The target was a SnoaL-like domain-containing protein from Betaproteobacteria. Its binding site lay mainly across a set of strands and their neighbouring loops, a surface that mixed hydrophobic side chains with charged ones, many of them acidic.

The target sequence was: MNLMVTIPQHGKAGELHDMRTFLADVDQFFVIEAWRVQVEECLGEGALSIEKRSGADATMSDREFRAAYEGIYQTIDGSFVGMQGGVQKCSLLAVDSTCWEISGSVEFERHMVSRYGSWPTTR

The binder, a nanobody of 119 residues, started as: QVQLVESGGGLVQPGGSLRLSCAASGSISSFSLMGWYRQAPGEQRESVASMFRTGRTLYADSVKGRFTISRDNAKNTVALQMNSLKPEDTAVYYCHALEIRGPSGTHYWGQGTQVTVSS

Computed backbone of the complex, before any changes:
């Protein structure tokens, strides 16, 4: 039973992986027209604006979202649902500055684990 | 090790209401995320409602305004109040929690409770 995959927010060298990283991955699997964005807390340029705006469950065009999230390097808690034609195609959920819960297609989910590792990390 | 047990499912007519409850065998105050998923026959499991540790709630568009997630830390329960039920809400509903401990964590799932909305 595979309901979603979980990947770490930090790579082995301490680099952070966030939506601005993942958009290239999303583009390989989906055509996203709009994002439903709910961010409790994030860090970076524009963070206060995003946090305030998403308190009302903001829906953004893909272009608006990419511009708004360009300066955000870490999402502490937040939800990002990618939509095409009003239909959810993928979901990325940042939890407690630690991990991402990701769902979409089996192919997308496997790609994300392959590229970013599974969380918790096992050796 | 925490166990999650759902209750409150059943058969209801369109427009009716049900309240699902998820009892945890341990403290829920340590969960980074708690929520409800559902799965209808032949469909992928989908998130219905979730709550961050801070109390901030998330809802699927299809249930917003009709469903309400809540928790009671003293009773170690999470509830889903489902109003204005529609046939498309028919599914097995699963309680989910994510507990994070340092670099590690655990997903907990209940066994599911059936909700059927039919005349």
């Amino acid at each position: 039973m595979n309901l979603m995959v979980t990947i770490p927010q930090h790579g082995k060298a301490g680099e952070l992986h966030d939506m601005r990283t993942f958009l290239a991955d999303v583009d390989q699997f989906f055509v996203i027209e709009a994002w439903r964005v709910q961010v409790e807390e994030c860090l970076g340029e524009g963070a206060l604006s995003i946090e305030k705006r998403s308190g009302a469950d903001a829906t953004m065009s893909d272009r608006e979202f990419r511009a708004a999230y360009e300066g955000i390097y870490q999402t502490i808690d937040g939800s990002f649902v990618g939509m095409q034609g009003g239909v959810q195609k993928c979901s990325l959920l940042a939890v407690d500055s630690t991990c991402w819960e990701i769902s979409g297609s089996v192919e997308f989910e496997r790609h994300m684990v392959s590229r970013y590792g599974s969380w918790p990390t096992t050796r | 090790q925490v166990q999650l047990v759902e209750s409150g499912g059943g058969l209801v007519q369109p427009g009716g209401s049900l309240r699902l409850s998820c009892a945890a065998s341990g403290s829920i105050s340590s969960f980074s995320l708690m929520g409800w998923y559902r799965q209808a026959p032949g469909e992928q499991r989908e998130s219905v409602a979730s709550m961050f540790r801070t109390g901030r709630t998330l809802y699927a568009d299809s249930v917003k305004g009709r469903f309400t997630i809540s928790r009671d830390n003293a009773k170690n329960t999470v509830a889903l109040q489902m109003n204005s039920l529609k046939p498309e809400d028919t599914a097995v509903y699963y309680c989910h929690a994510l507990e994070i401990r340092g670099p590690s964590g655990t997903h907990y799932w209940g066994q599911g409770t059936q909700v059927t909305v039919s005349s």

The structures were computed rather than measured, as was every verdict on whether a mutation strengthened, weakened or preserved binding. Residues are numbered sequentially along each chain, with no antibody numbering scheme. Each round mutated the running best and was compared with it.

In the first round, T54R in CDR2 was predicted to improve binding. The threonine had hydrogen-bonded to the target's E40, whereas the arginine lay against E40 and formed a salt bridge with E41. A long, positive side chain plausibly suited these adjacent glutamates, and the variant became the running best.

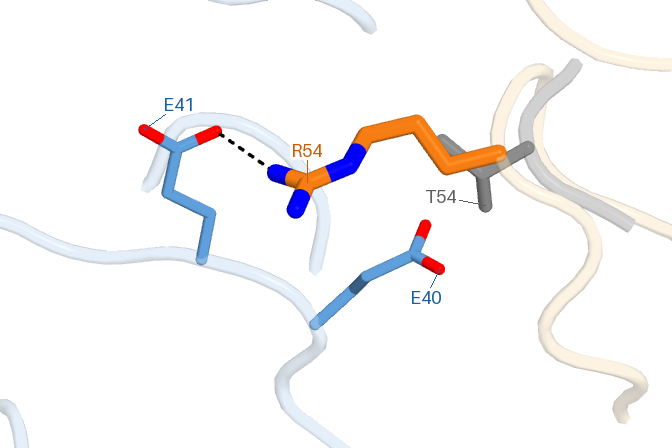
T54R beside the target's E40 and E41, with the old side chain in gray, the new one in orange and target residues in blue. Dashes in these pictures mark polar contacts in a single prediction; the description keeps to bonds found in a majority of the models.

When G105R was put into CDR3, predicted affinity fell sharply. The glycine had only grazed the target's W119 and P120. The arginine reached T6, W119 and E101, even forming a salt bridge with the last, but the binder's L33 lost its hold on the target's L93 and V95. The new contacts may have come at the cost of seating the rest of the binder well, and the mutation was dropped.

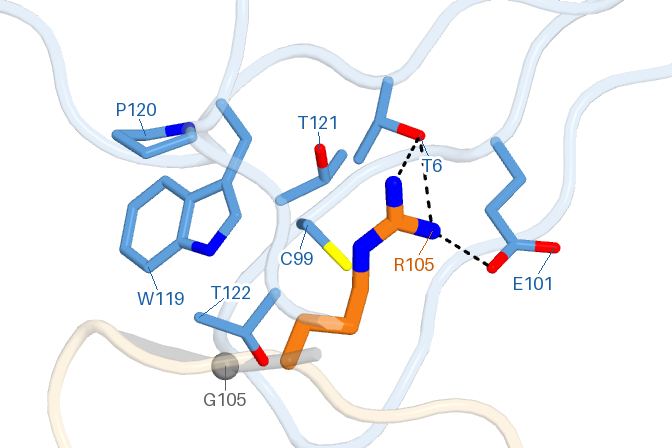
G105R near the target's T6, E101, W119 and P120.

The modelled grip of the L33I variant loosened. In CDR1, the leucine had rested on the target's L93 and V95, while isoleucine kept only L93. The two side chains are the same size, so isoleucine's branch close to the backbone may have been the difficulty. Leucine stayed.

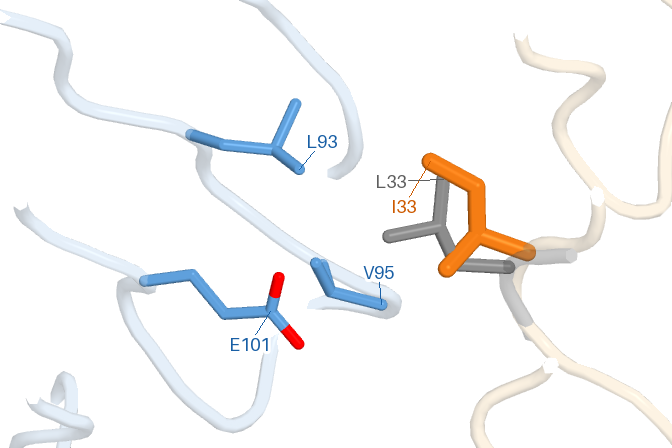
L33I with the target's L93, V95 and E101.

L58D+S104N was expected to impair binding and was discarded. In CDR2, the aspartate kept the leucine's contacts with the target's Q38 and S79, adding a hydrogen bond to S79 and a salt bridge with R36. Position 104 in CDR3 only brushed the target with either residue. Stripping water from a carboxylate may have cost more than those bonds repaid, although neither mutation was tested alone.

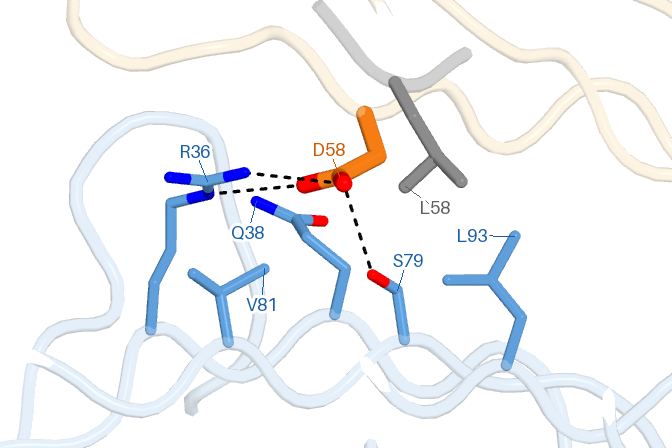
L58D among the target's R36, Q38, S79, V81 and L93.

With R56L+I100T in the binder, computed affinity rose. The arginine in CDR2 had leaned on the target's E40; the leucine covered both Q38 and E40 and made a backbone hydrogen bond to E40. In CDR3, threonine kept the isoleucine's contacts with the target's T98 and W119 and added a hydrogen bond to D96. This round could not apportion the credit, and both mutations were carried forward.

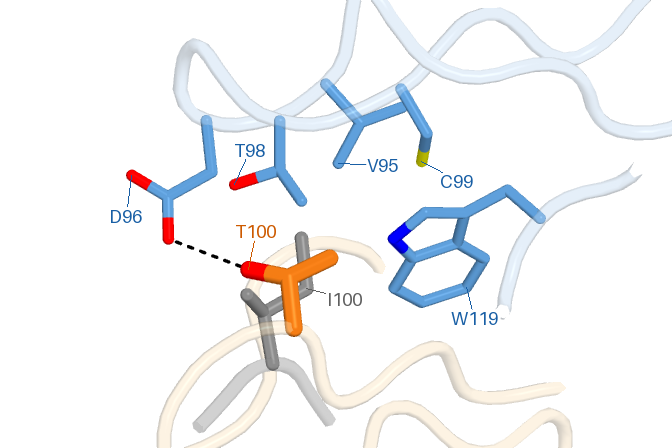
I100T beside the target's V95, D96, T98 and W119.

The predicted grip of L33F+L98N neither tightened nor loosened. Phenylalanine touched the target's L93 and V95, as leucine had. In CDR3, asparagine gave up the leucine's contact with V95 but hydrogen-bonded to the target's E101 and stayed against W119. A polar bond may have offset some lost hydrophobic packing. The running best was unchanged.

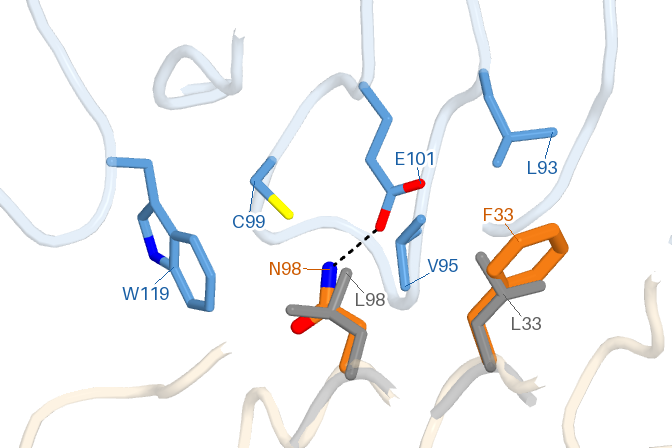
L33F+L98N with the target's L93, V95, E101 and W119.

F52V was predicted to weaken binding. The phenylalanine in CDR2 had spread across the target's D77, G78 and L93, while valine reached only D77. Glycine has no side chain, so G78 presumably left a flat space that a ring could cover and a short valine could not. Phenylalanine was retained.

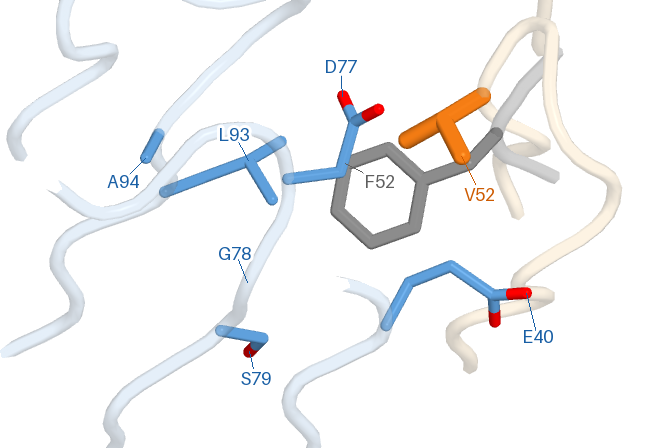
F52V next to the target's D77, G78 and L93.

When G105F went into the binder, predicted affinity fell. Where glycine had hardly touched the target, the ring met T6, C99 and W119, but the binder's L98 lost W119 and its L33 lost L93. With both arginine and phenylalanine faring worse, the loop seemed to need glycine's small size or flexibility, and glycine remained.

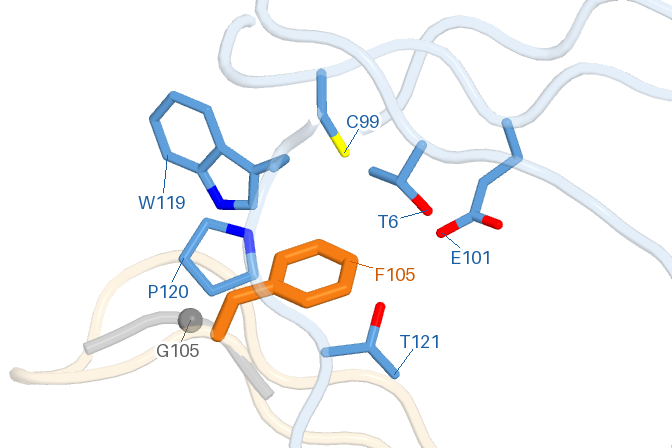
G105F near the target's T6, C99 and W119.

The modelled grip of R54T+T100I was about unchanged, and the variant was not adopted. Position 54 lost its salt bridge with the target's E41, while position 100 traded its hydrogen bond to D96 for packing that extended to V95. These reversions left R56L as the only difference from the starting design, so that leucine appeared sufficient to hold the gains made so far.

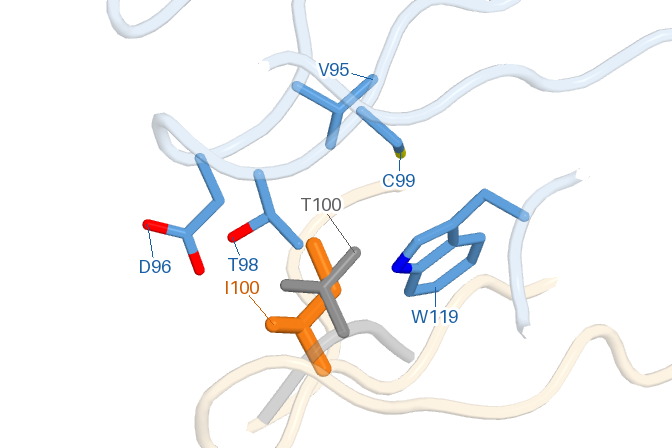
T100I beside the target's V95, D96, T98 and W119.

L33A+E99D was expected to make little difference to binding and was set aside. Alanine lost the leucine's contacts with the target's L93 and V95, and position 99 in CDR3 went from skimming W119 to having no lasting contact. The pose shifted and the binder's F52 picked up V95, perhaps in compensation. Lost contact with V95 was therefore an incomplete explanation for the earlier L33I result.

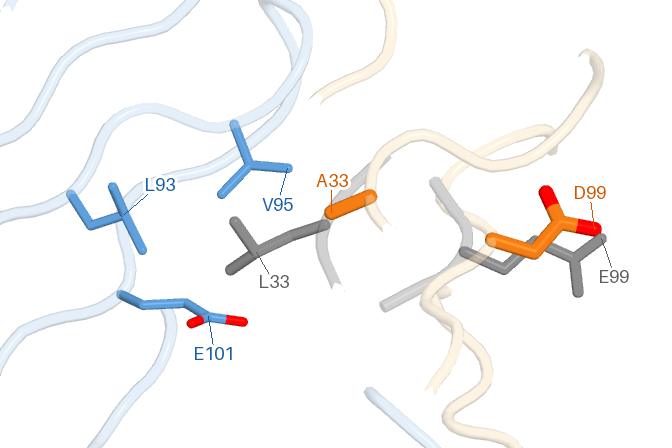
L33A+E99D with the target's L93, V95 and E101.

With T100V in the binder, computed affinity held. Valine resembles threonine in shape but has no hydroxyl, so it lay against the target's D96, T98 and W119 without the hydrogen bond to D96. That bond seemed dispensable, though threonine stayed in the running best.

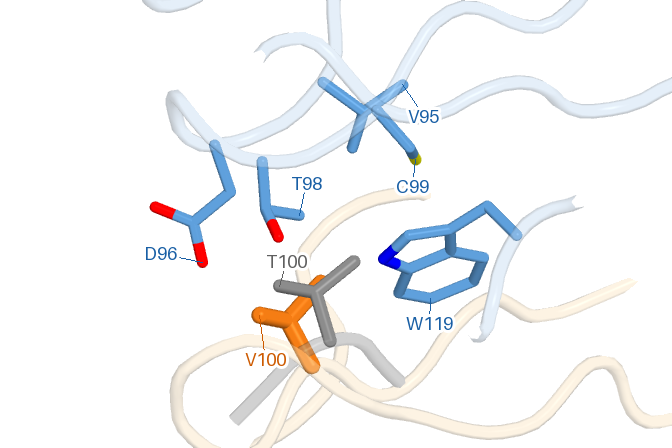
T100V near the target's D96, T98 and W119.

The predicted grip of R54T+T100V was also much the same. The salt bridge from position 54 to the target's E41 and the hydrogen bond from position 100 to D96 both disappeared, leaving threonine against E40 and valine against the target's D96 and T98. The arginine's early advantage was again not evident once L56 was in the binder. Neither mutation was kept.

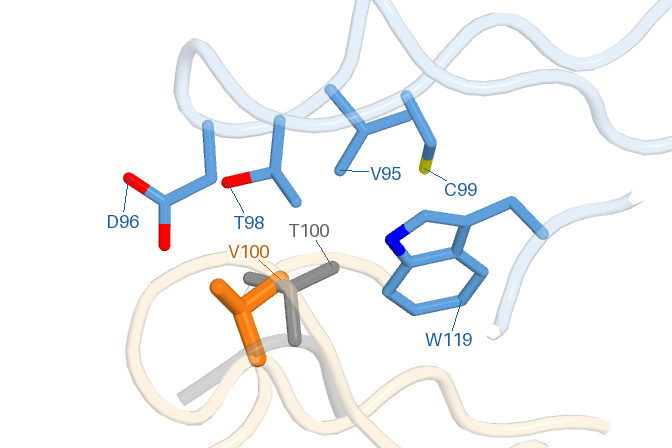
T100V, from the R54T+T100V variant, beside the target's V95, D96 and T98.

T57I+P103R was predicted to improve binding. Position 57 in CDR2 made only slight contact with the target's Q38, before and after. In CDR3, the proline had lacked a stable partner, whereas the arginine lay against the target's H10 and made a backbone hydrogen bond to W119. Contacts also shifted elsewhere, with the binder's F52 gaining V95 and losing G78, so the cause was uncertain. The pair entered the running best.

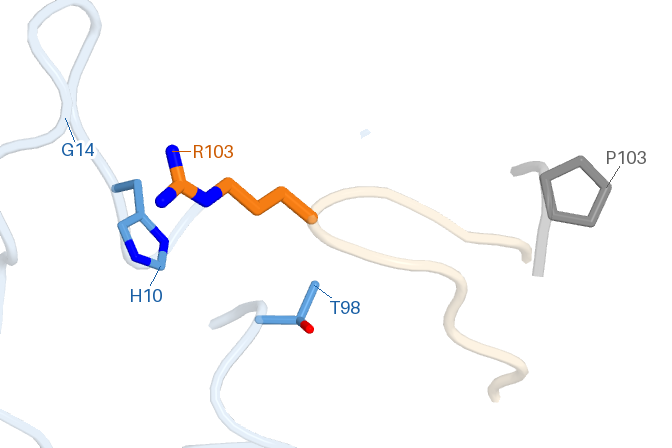
P103R near the target's H10, G14 and T98, with the old binder laid onto the new pose.

When S32Y was put into CDR1, predicted affinity dropped. The serine had hydrogen-bonded to the target's D96. Tyrosine bonded to D77 instead and touched V95 and D96, while the binder's R53 and R54 lost salt bridges with D96 and D77, respectively. The large ring may have crowded the arginines away from these acids, and serine was kept.

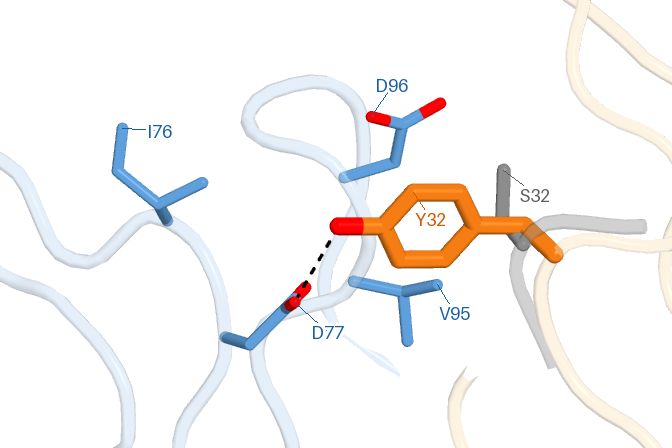
S32Y among the target's I76, D77, V95 and D96.

The modelled grip of the L58F variant tightened. Leucine had rested on the target's polar Q38 and S79, but phenylalanine reached V81, S91 and L93, a more hydrophobic patch likely to suit a ring. The binder's framework Q44 also gained contacts with the target's G104, V106 and E109. This variant became the running best.

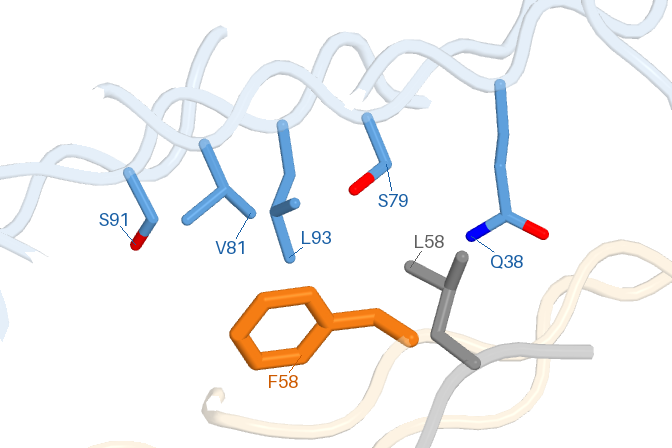
L58F with the target's Q38, S79, V81, S91 and L93.

F58W was expected to impair binding. Tryptophan hydrogen-bonded to the target's S79 and kept L93, but left V81 and S91, and the binder's Q44 lost G104 and V106. The larger ring apparently could not settle where phenylalanine had, so phenylalanine stayed. As with aspartate here, a new bond to S79 did not bring a better prediction.

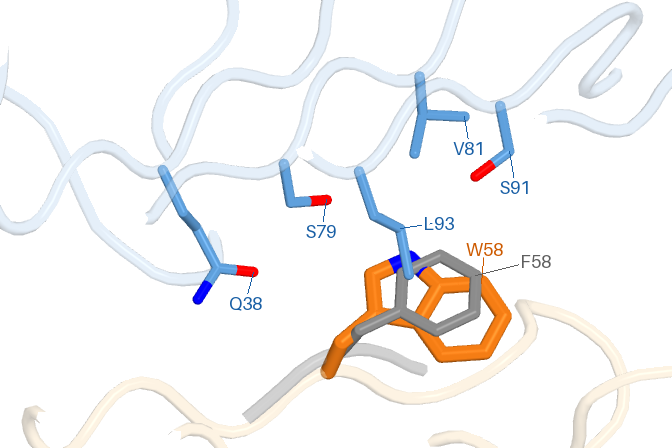
F58W near the target's S79, V81, S91 and L93.

With T100I alone put into the binder, computed affinity held steady. Isoleucine gave up the hydrogen bond to the target's D96, kept T98 and gained V95 and W119. Polar and hydrophobic contacts again seemed interchangeable at this position, and threonine remained.

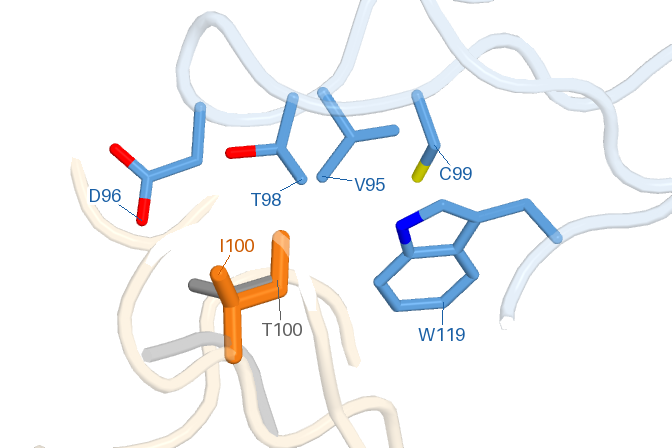
T100I against the target's V95, D96, T98 and W119.

The predicted grip of R103P neither tightened nor loosened, and the running best kept its arginine. Restoring proline removed the contact with the target's H10 and the backbone bond to W119, so neither seemed essential. That hinted at a role for T57I in the earlier gain, although the isoleucine's slight contact in that round did not explain it.

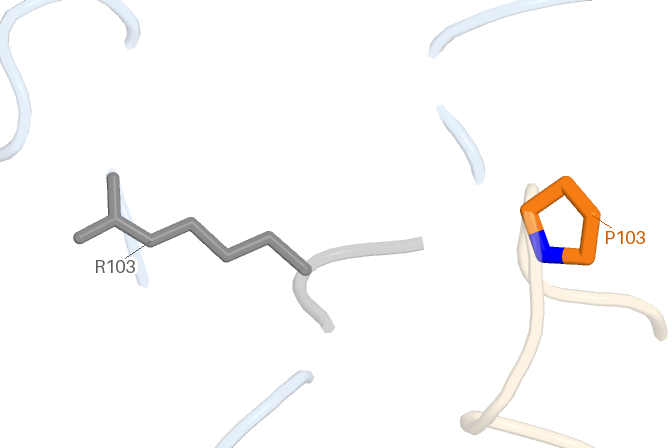
R103P, with the old binder laid onto the new pose and no target residue close enough to be drawn.

The best design overall carried T54R+R56L+T57I+L58F+I100T+P103R. It was predicted to bind far better than the starting design, and its interface was modelled with confidence.

Its sequence was: QVQLVESGGGLVQPGGSLRLSCAASGSISSFSLMGWYRQAPGEQRESVASMFRRGLIFYADSVKGRFTISRDNAKNTVALQMNSLKPEDTAVYYCHALETRGRSGTHYWGQGTQVTVSS

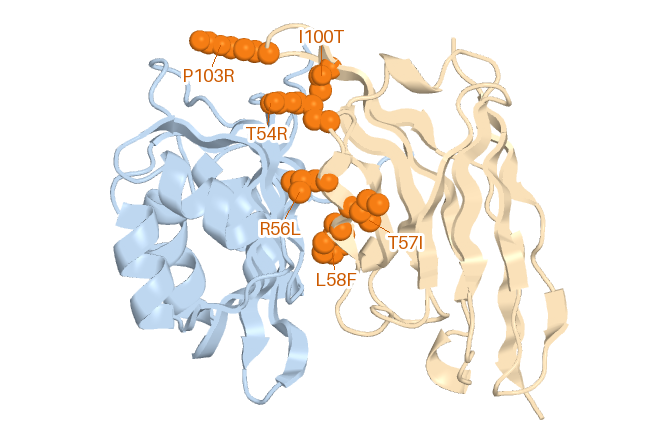
The whole final complex, with the target in pale blue, the binder in pale orange and side chains that differ from the start as orange spheres.

For this target, the predictions favored well-fitted hydrophobic side chains in CDR2: phenylalanine at 52 over the target's D77, L93 and V95, leucine at 56 along Q38 to E40, and phenylalanine at 58 on V81, S91 and L93. Around that core, they favored a small serine at binder position 32 bonding to the target's D96, with the binder's R53 free to pair with the same acid. Arginine at 54 suited the target's E40 and E41 but appeared optional alongside leucine at 56. Position 100 accepted threonine, valine or isoleucine, and 103 accepted arginine or proline. Framework contacts with the target's L3, M4 and R36 rounded out the interface, though the binder residues making them were never varied.

The predictions argued against bulk at binder positions 32 and 105, isoleucine at 33, a small side chain at 52, and tryptophan or, less certainly, aspartate at 58. They favored side chains that fitted while preserving the surrounding contacts, and an extra hydrogen bond or salt bridge was not by itself a sign of a better design.